A surface rich in glycine, alanine and serine poses a chemical problem: with few large side chains to grip, a binder must fit closely against exposed backbone. The site considered here is such a patch of strands and loops, on a Methylobacterium protein of unassigned function. The binder is a nanobody (VHH).

Target sequence: MCHRLQILIALTLFAFPVQAAGPGRQATGIFERKEDGYEQGVVVKASGASGYVAEFSVGSRGCGGGVTMKGRSTGPRTILFSKTENGQTCRIMARYSPDLRSVALEEDGCLAWHGASCEFQGTLTRKGR

Starting nanobody: AVQLQASGGGFVQPGGSLRLSCAASGFTFPILEMGWFRQAPGKEREFVSAINLIDGRTYYADSVKGRFTISRDNSKNTVYLQMNSLRAEDTATYYCAADVGISSGLFGFQWYWGQGTQVTVSS

Modelled complex:
């Protein structure tokens, strides 16, 4: 009887893993990449005590897109953003530079939120302070 | 009213062919790109193919490369998907989509979806 109760307590403790430390409030801001005729952007905002909301955009003469997504930290300098709509899930991993002045974005499943000839994926630099 | 009208779906045996078409109407802003997505029951919607209407470049999902060909009518906002060597795995509802430039700058783009057309590949 005591053995079964101890197992249940241990299983309950494994149900709530400690969240990894994230990049904090310094992850928020406006990040951009501009090339001739092609631009990318993300606006990252804090949402609640430990979450994020980001608005991603891409635009060129012949292609565009945008998505607003909720994010959570997955490491000291990483945030995973996701959104599911119409049976499709867009995921964007944001990996910050050590000084938090740039962010590398990698996307998966986001072709329903931008045209095929452009992408959210890229390395963007903080605008302003 | 803006519309993307998809047609040409149907029932076909494995190894067969179908041609889908998608006609765009009612758009007052430039259509930049048109393409196709598909969704099978219990699966996520997936990209199939697209054509950029500005420069003519074409794009294909790996699963359809060499079997499917996207093309357009030069005089109309109409695109076609020629589907050859069809397999049971191609069975899905196929959706036409368009990327439209509605204003300048970032966030000046809007996606439109058509109603689906059913493609069923079965012996």
């Amino acid at each position: 009887m005591c053995h079964r109760l101890q197992i249940l307590i241990a299983l309950t403790l494994f149900a709530f893993p400690v969240q990894a430390a994230g990049p904090g409030r310094q992850a928020t801001g406006i990040f951009e990449r501009k090339e001739d005729g092609y631009e990318q952007g993300v606006v990252v905002k804090a949402s609640g005590a430990s979450g994020y909301v980001a608005e991603f955009s891409v635009g060129s003469r012949g292609c565009g897109g945008g998505v607003t997504m909720k994010g959570r930290s997955t490491g000291p300098r990483t945030i995973l953003f996701s959104k599911t709509e119409n049976g499709q899930t867009c995921r964007i991993m944001a990996r910050y530079s050590p000084d938090l002045r740039s962010v590398a974005l990698e996307e998966d499943g986001c072709l329903a939120w931008h045209g095929a000839s452009c992408e959210f994926q890229g390395t963007l630099t903080r605008k302003g302070r | 009213a803006v519309q993307l009208q998809a047609s040409g779906g149907g029932f076909v045996q494995p190894g067969g062919s179908l041609r889908l078409s998608c006609a765009a109407s009612g758009f007052t802003f430039p259509i930049l790109e048109m393409g196709w997505f598909r969704q099978a029951p219990g699966k996520e919607r997936e990209f199939v193919s697209a054509i950029n209407l500005i420069d003519g470049r074409t794009y294909y999902a790996d699963s359809v490369k060499g079997r499917f060909t996207i093309s357009r009518d030069n005089s109309k906002n109409t695109v076609y998907l020629q589907m050859n060597s069809l397999r049971a795995e191609d069975t899905a509802t196929y959706y036409c989509a368009a990327d439209v430039g509605i204003s300048s700058g970032l966030f000046g783009f809007q996606w439109y979806w058509g109603q689906g057309t059913q493609v069923t590949v079965s012996s």

All structures and outcomes are computed predictions, and none has been confirmed by experiment. Residues are numbered sequentially along each chain, without an antibody numbering scheme. Each variant is built on and compared with the reference, the best design so far, and replacements are always in the binder.

## Variant 1: W111S

Is predicted binding better after W111S, or not?

Result: Not. It is far worse. In the starting design, W111 of CDR3 lies against target H114 and G115. With serine there, the binder cannot be placed reliably on the target. The likely cause is the loss of a broad ring that covers this loop. The starting design remains the reference.

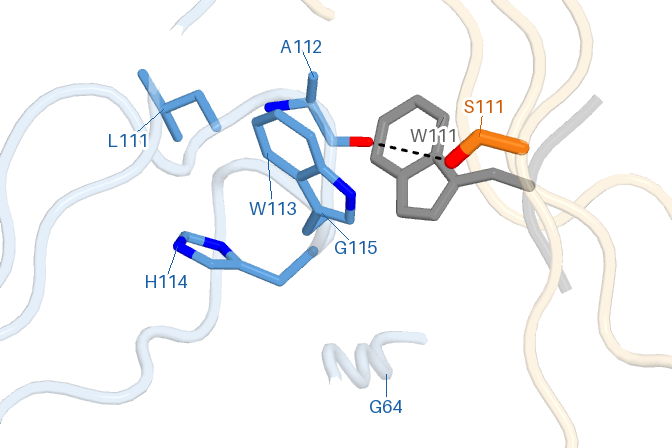
W111S beside target G64 and L111 to G115, with the old side chain in gray, the new one in orange and target residues in blue. Dashes in these pictures mark polar contacts in a single prediction; the text counts only contacts that most of the models share.

## Variant 2: L32H + G105N + F107H

Is L32H + G105N + F107H likely to gain or lose affinity?

Result: Likely to lose it. In the reference, L32 of CDR1 touches target G62 and C63. In CDR3, G105 grazes target E39 and F107 meets target E55 and S57. The variant yields no dependable binding geometry, so contacts cannot show which replacement is responsible. It is set aside.

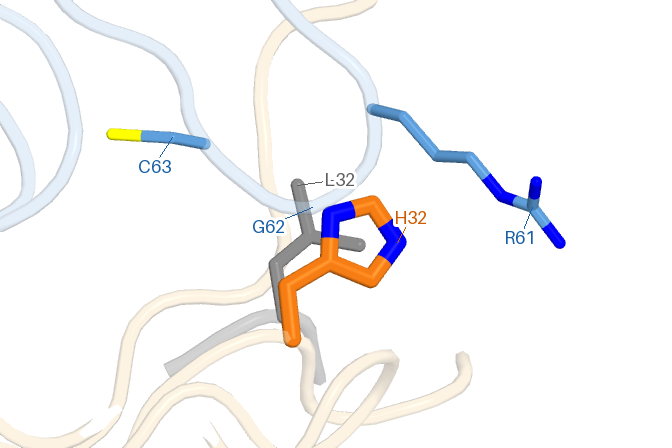
L32H beside target R61, G62 and C63.

## Variant 3: L106Y

What does L106Y do to predicted affinity?

Result: It leaves it about unchanged. L106 of CDR3 rests against target E39, whereas tyrosine finds no consistent partner. This suggests that the contact between a nonpolar leucine and an acidic residue is worth little. The reference keeps leucine.

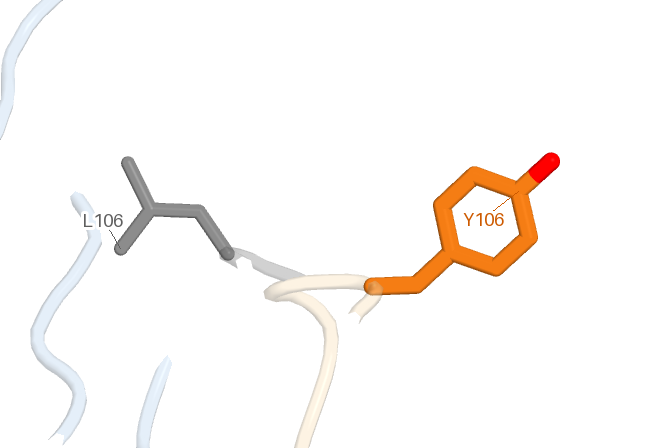
L106Y, with the old binder laid onto the new pose and no target residue near enough to draw.

## Variant 4: D99L

How does D99L alter the modelled interaction?

Result: The interaction is greatly enhanced. D99 of CDR3 touches target G64 and hydrogen-bonds to its backbone. Leucine gives up that bond and settles against target C63. Elsewhere, binder E44 gains a hydrogen bond to the backbone of target T89, and binder L32 loses contact with target C63. Plausibly, stripping water from a carboxylate here costs more than its hydrogen bond repays, while leucine fills the space without that cost. This variant becomes the reference.

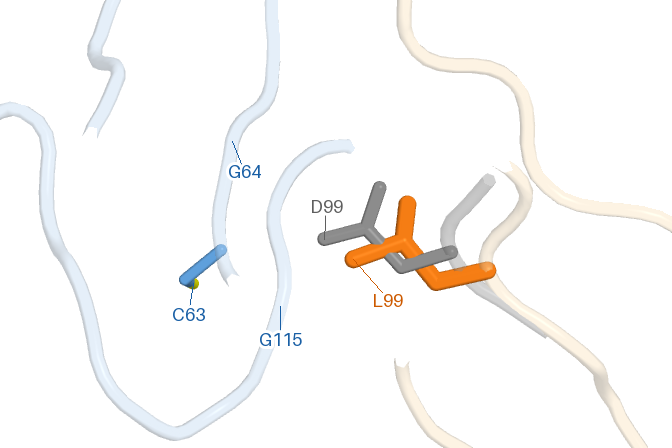
D99L among target C63, G64 and G115.

## Variant 5: L32H + Y59H + L106S

What does L32H + Y59H + L106S do to the interaction?

Result: It is predicted to tighten it. Binder H32 touches target G62, as leucine does. In CDR2, H59 keeps tyrosine's contacts with target A116 and S117 and adds a hydrogen bond to S117. Binder L106 lies against target E39, S57 and V58; the smaller serine stays on S57, hydrogen-bonds to the V58 backbone and pairs its own backbone with that of target G65.

Other contacts shift too: binder E33 gains a bond to the backbone of target S117, binder L99 and F107 reach target G115 and G66 respectively, and binder W111 no longer rests against target H114. The added hydrogen bonds may explain the gain, though this comparison cannot divide the credit. All three replacements enter the reference.

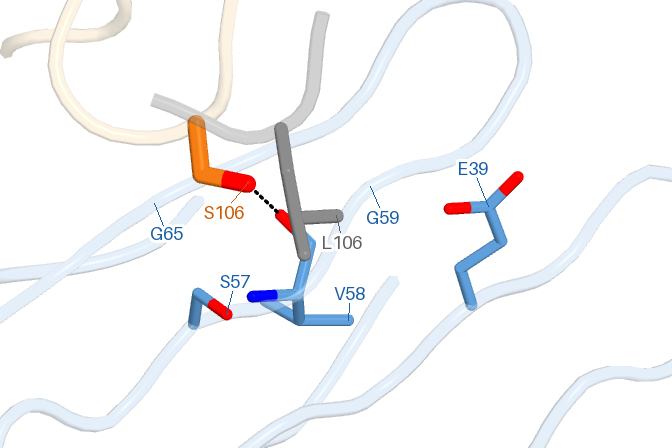
L106S with target E39, S57, V58, G59 and G65.

## Variant 6: W111F

Is predicted binding better after W111F, or not?

Result: Not better; about the same. In this reference, binder W111 hydrogen-bonds to the backbone of target L111 and H114 and covers target A112 and G115. Phenylalanine lacks those bonds but lies against target A112, W113 and H114. Binder E33 loses its bonds to target S117, and binder E44 its contact with target Q88. An aromatic ring seems sufficient here even without the indole's hydrogen-bond donor. The reference keeps tryptophan.

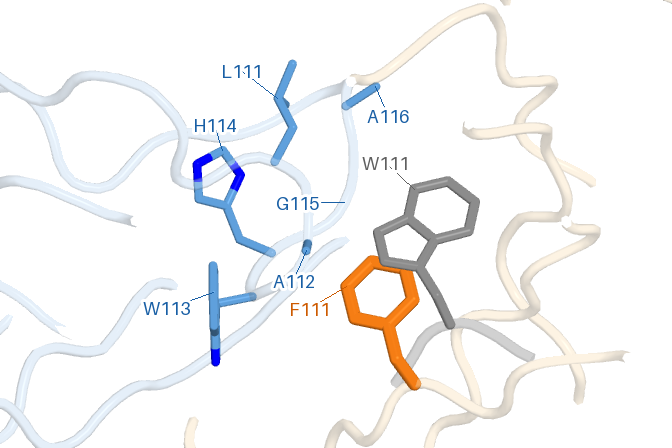
W111F against the target loop from L111 to A116.

## Variant 7: H32L + H59Y + F107S

Is H32L + H59Y + F107S likely to gain or lose affinity?

Result: Likely to lose it. Binder position 32 touches target G62 either way. Tyrosine at 59 stays against target A116 and S117 but lacks histidine's hydrogen bond, and serine at 107 gives up phenylalanine's contacts with target G66 and V67. Among other shifts, binder E33 loses a bond to target S117 and binder L99 leaves target G115. Weaker bonding around target S117 is a possible cause, but no replacement is isolated. The reference stands.

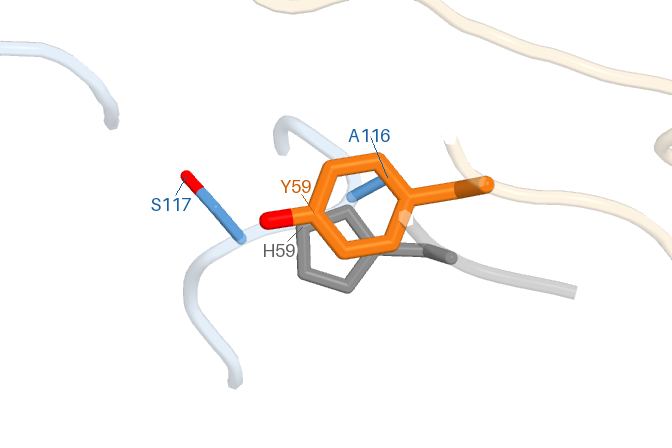
H59Y next to target A116 and S117.

## Variant 8: E33R

What does E33R do to predicted affinity?

Result: It lowers it sharply. E33 of CDR1 fits against target G115 and A116 and hydrogen-bonds to the backbone of A116 and S117 and to the S117 side chain. With arginine, no reliable complex emerges. A carboxylate can accept bonds from backbone amides and a hydroxyl, whereas arginine is a longer, positively charged donor that probably cannot fill this role. Glutamate stays.

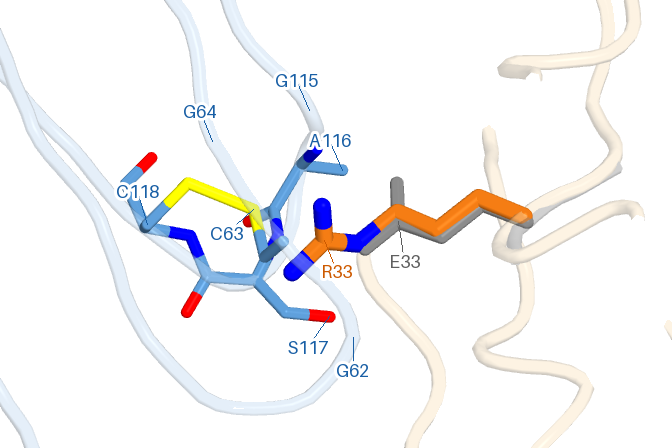
E33R laid onto the earlier design's pose, near target G62 to G64 and G115 to C118.

## Variant 9: F107R

How does F107R alter the modelled interaction?

Result: It leaves it essentially unaltered. Binder F107 touches target G66 and V67, while arginine makes no lasting contact. Nearby, binder S106 trades its hydrogen bond to target V58 for simple contact. The ring apparently contributes little, but the replacement brings no advantage and is not kept.

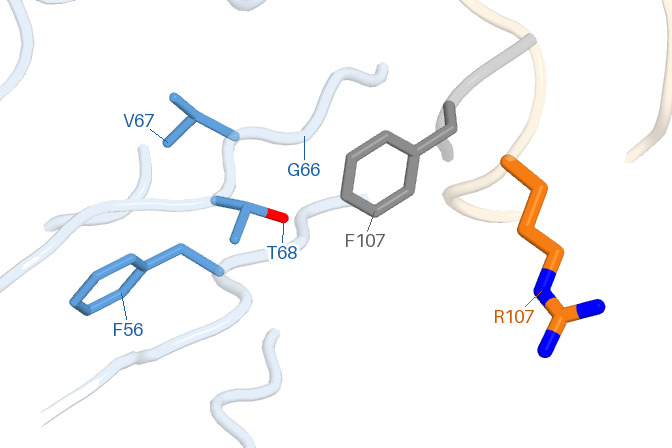
F107R near target F56, G66, V67 and T68.

## Variant 10: I54E + L99Q + F109T

What does I54E + L99Q + F109T do to the interaction?

Result: It is predicted to loosen it. I54 of CDR2 only skims target R61 and G62, whereas glutamate forms a salt bridge with R61 and rests on G62. Glutamine at 99 exchanges leucine's contact with target G115 for hydrogen bonds to the G64 and G115 backbone. In CDR3, F109 covers target C63 and G64, but threonine only brushes target G65 and W113. Binder S106 and F107 also lose contacts.

The new polar bonds may not repay the lost nonpolar contact, although the individual effects cannot be separated. None of the three is carried forward.

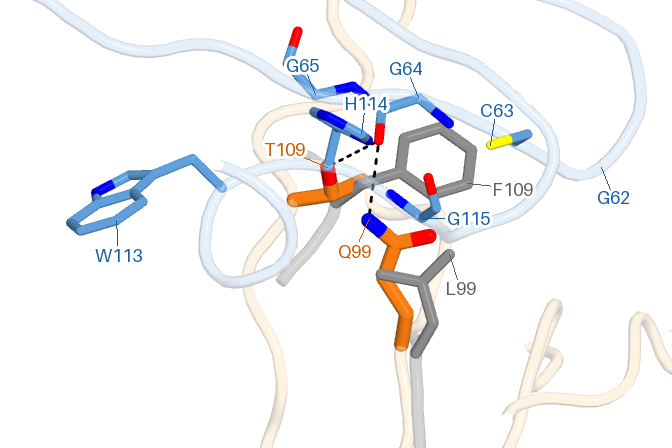
L99Q + F109T with target G62 to G65 and W113 to G115.

## Variant 11: W111N

Is predicted binding better after W111N, or not?

Result: Not. It is worse. Asparagine hydrogen-bonds to the backbone of target A112, but loses tryptophan's bonds and its coverage of target A112 and G115. Binder E33 and E44 lose the same contacts as in the tolerated W111F, which points to the missing ring as the cause. Tryptophan stays.

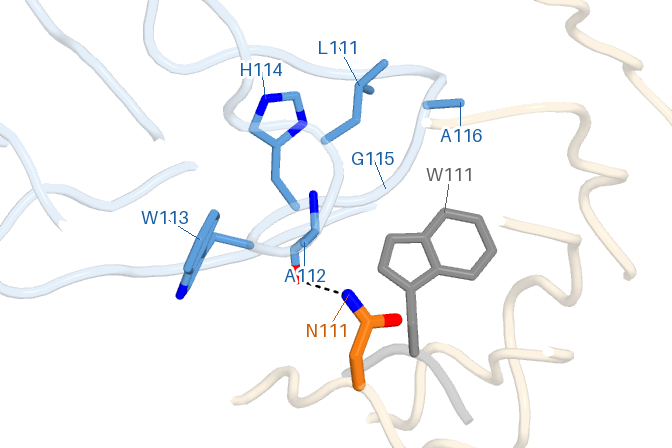
W111N against target residues L111 to A116.

## Variant 12: F109M

Is F109M likely to gain or lose affinity?

Result: Likely to gain it. Methionine lies against target C63 and G64, just as phenylalanine does. Binder F107 gains contact with target S57, while binder S106 loses that contact and its bonds to target V58 and G65. These changes do not clearly explain the gain; perhaps a flexible nonpolar chain follows the backbone better than a rigid ring. This variant becomes the reference.

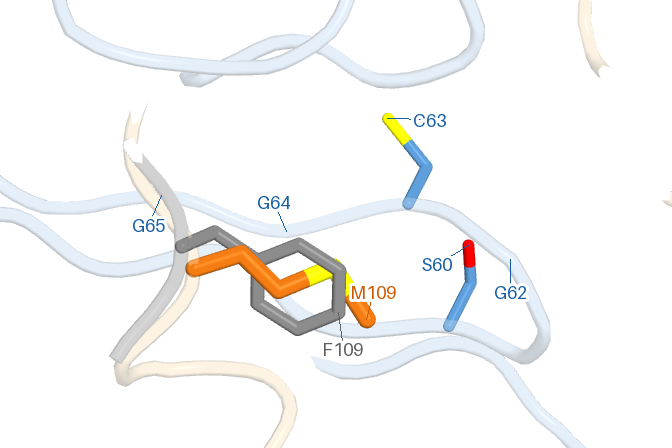
F109M beside target S60 and G62 to G65.

## Variant 13: E33F

What does E33F do to predicted affinity?

Result: It lowers it greatly. Phenylalanine cannot reproduce glutamate's hydrogen bonds to target A116 and S117, and the binder's placement becomes uncertain. Together with E33R, this suggests a need for an acceptor of modest size, although both replacements change bulk as well as chemistry. The reference is unchanged.

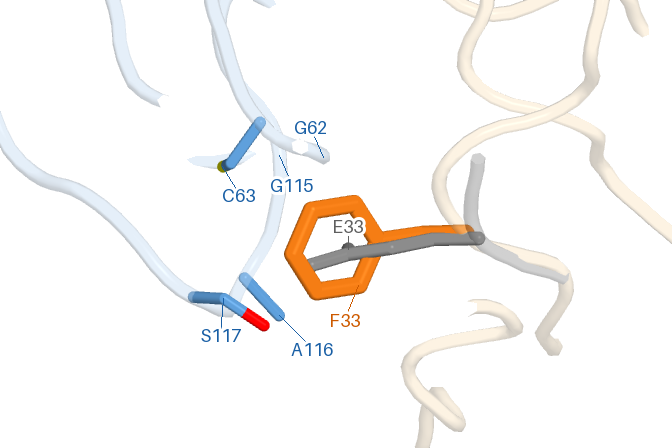
E33F laid onto the earlier design's pose, near target G62, C63 and G115 to S117.

## Variant 14: L99T

How does L99T alter the modelled interaction?

Result: The interaction is greatly diminished. Leucine reaches target G115, but the shorter, more polar threonine holds no stable contact. Losses spread across the interface: binder F37 leaves target A112, and binder R45 and H59 lose bonds to the backbone of target G87 and A116 respectively. As with D99L, the inference is that this position needs both reach and nonpolar character. Leucine stays.

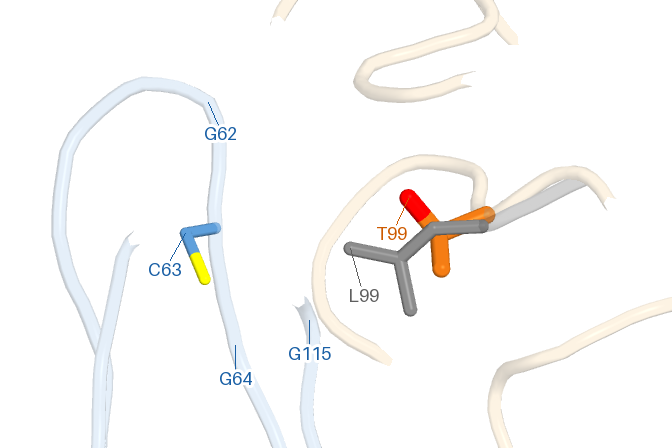
L99T among target G62, C63, G64 and G115.

## Variant 15: H59Y

What does H59Y alone do to the interaction?

Result: It is expected to loosen it. Both rings touch target A116 and S117, but only histidine hydrogen-bonds to the A116 backbone and to S117. Its compact ring probably puts polar atoms where tyrosine cannot. The isolated effect suggests that position 59 also contributes to the outcomes of variants 5 and 7. Histidine stays.

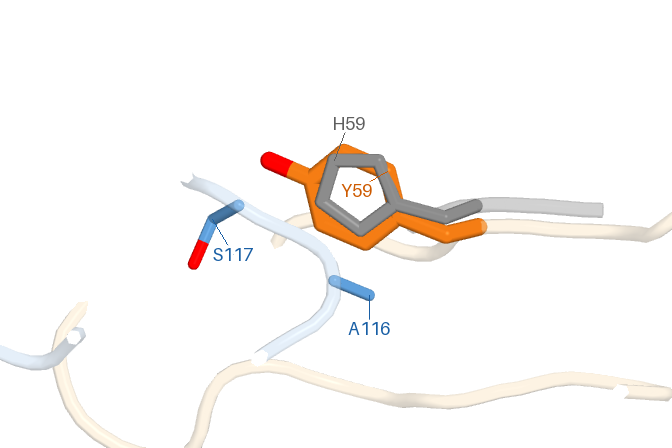
H59Y with target A116 and S117.

## Variant 16: F107S

Is predicted binding better after F107S, or not?

Result: Not better; roughly unchanged. Binder F107 now lies along target S57, V58 and G59, while serine makes only glancing contact with target S57, V58, G65 and G66. The ring's partners vary between references, and its removal again matters little, suggesting a peripheral role. The reference keeps phenylalanine.

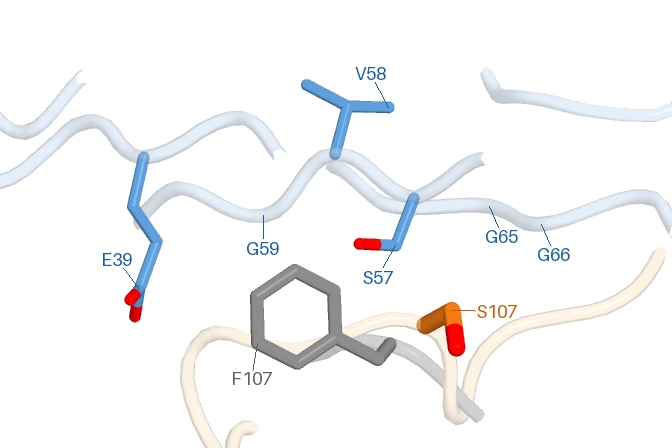
F107S near target E39, S57 to G59, G65 and G66.

## Variant 17: I54S

Is I54S likely to gain or lose affinity?

Result: Likely neither; predicted affinity holds. Binder I54 rests on target G62, which serine scarcely reaches. That small contact appears dispensable. The replacement is not carried forward.

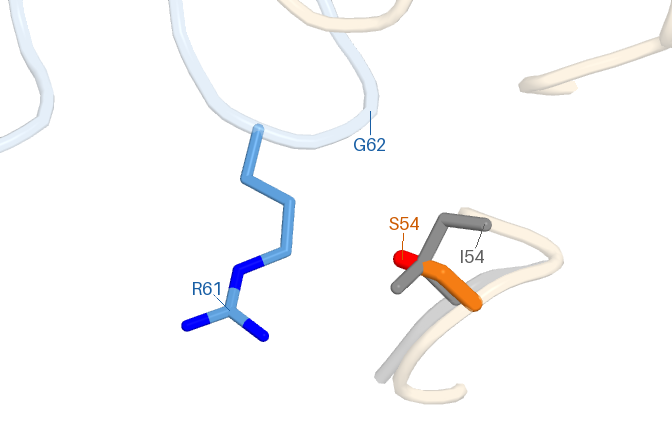
I54S beside target R61 and G62.

## What the predictions favor

The best design overall is variant 12, which carries L32H + Y59H + D99L + L106S + F109M relative to the start. It is predicted to bind far better than the starting nanobody, and its interface is modelled with confidence.

Final sequence: AVQLQASGGGFVQPGGSLRLSCAASGFTFPIHEMGWFRQAPGKEREFVSAINLIDGRTHYADSVKGRFTISRDNSKNTVYLQMNSLRAEDTATYYCAALVGISSGSFGMQWYWGQGTQVTVSS

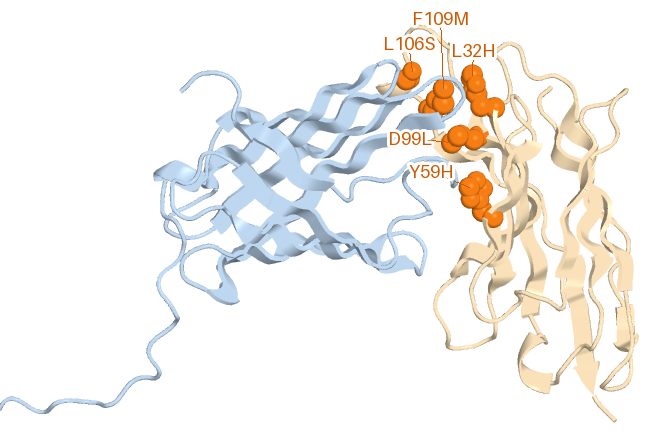
The whole final complex, with the target in pale blue, the binder in pale orange and side chains that differ from the start as orange spheres.

The predictions favor a binder that holds two stretches of the target, G62 to G64 and L111 to S117. At target A116 and S117 they favor well-placed hydrogen bonds, supplied by glutamate at binder position 33 and histidine at 59. Around target C63, G64 and G115 they favor nonpolar side chains, with leucine at 99 and methionine at 109. Binder position 111 does best with an aromatic ring, either tryptophan or phenylalanine.

Binder positions 54 and 107 tolerate the single replacements tried, and the separate values of H32 and S106 remain unresolved. Binder N52 and framework residues F37, E44, R45 and F47 also touch the target, but no variant tests them.

The predictions disfavor arginine or phenylalanine at 33, tyrosine at 59, aspartate or threonine at 99, and small polar residues at 111. Although this site offers much exposed backbone, a hydrogen bond to it is not predicted to make up for lost nonpolar contact at binder position 99 or 111.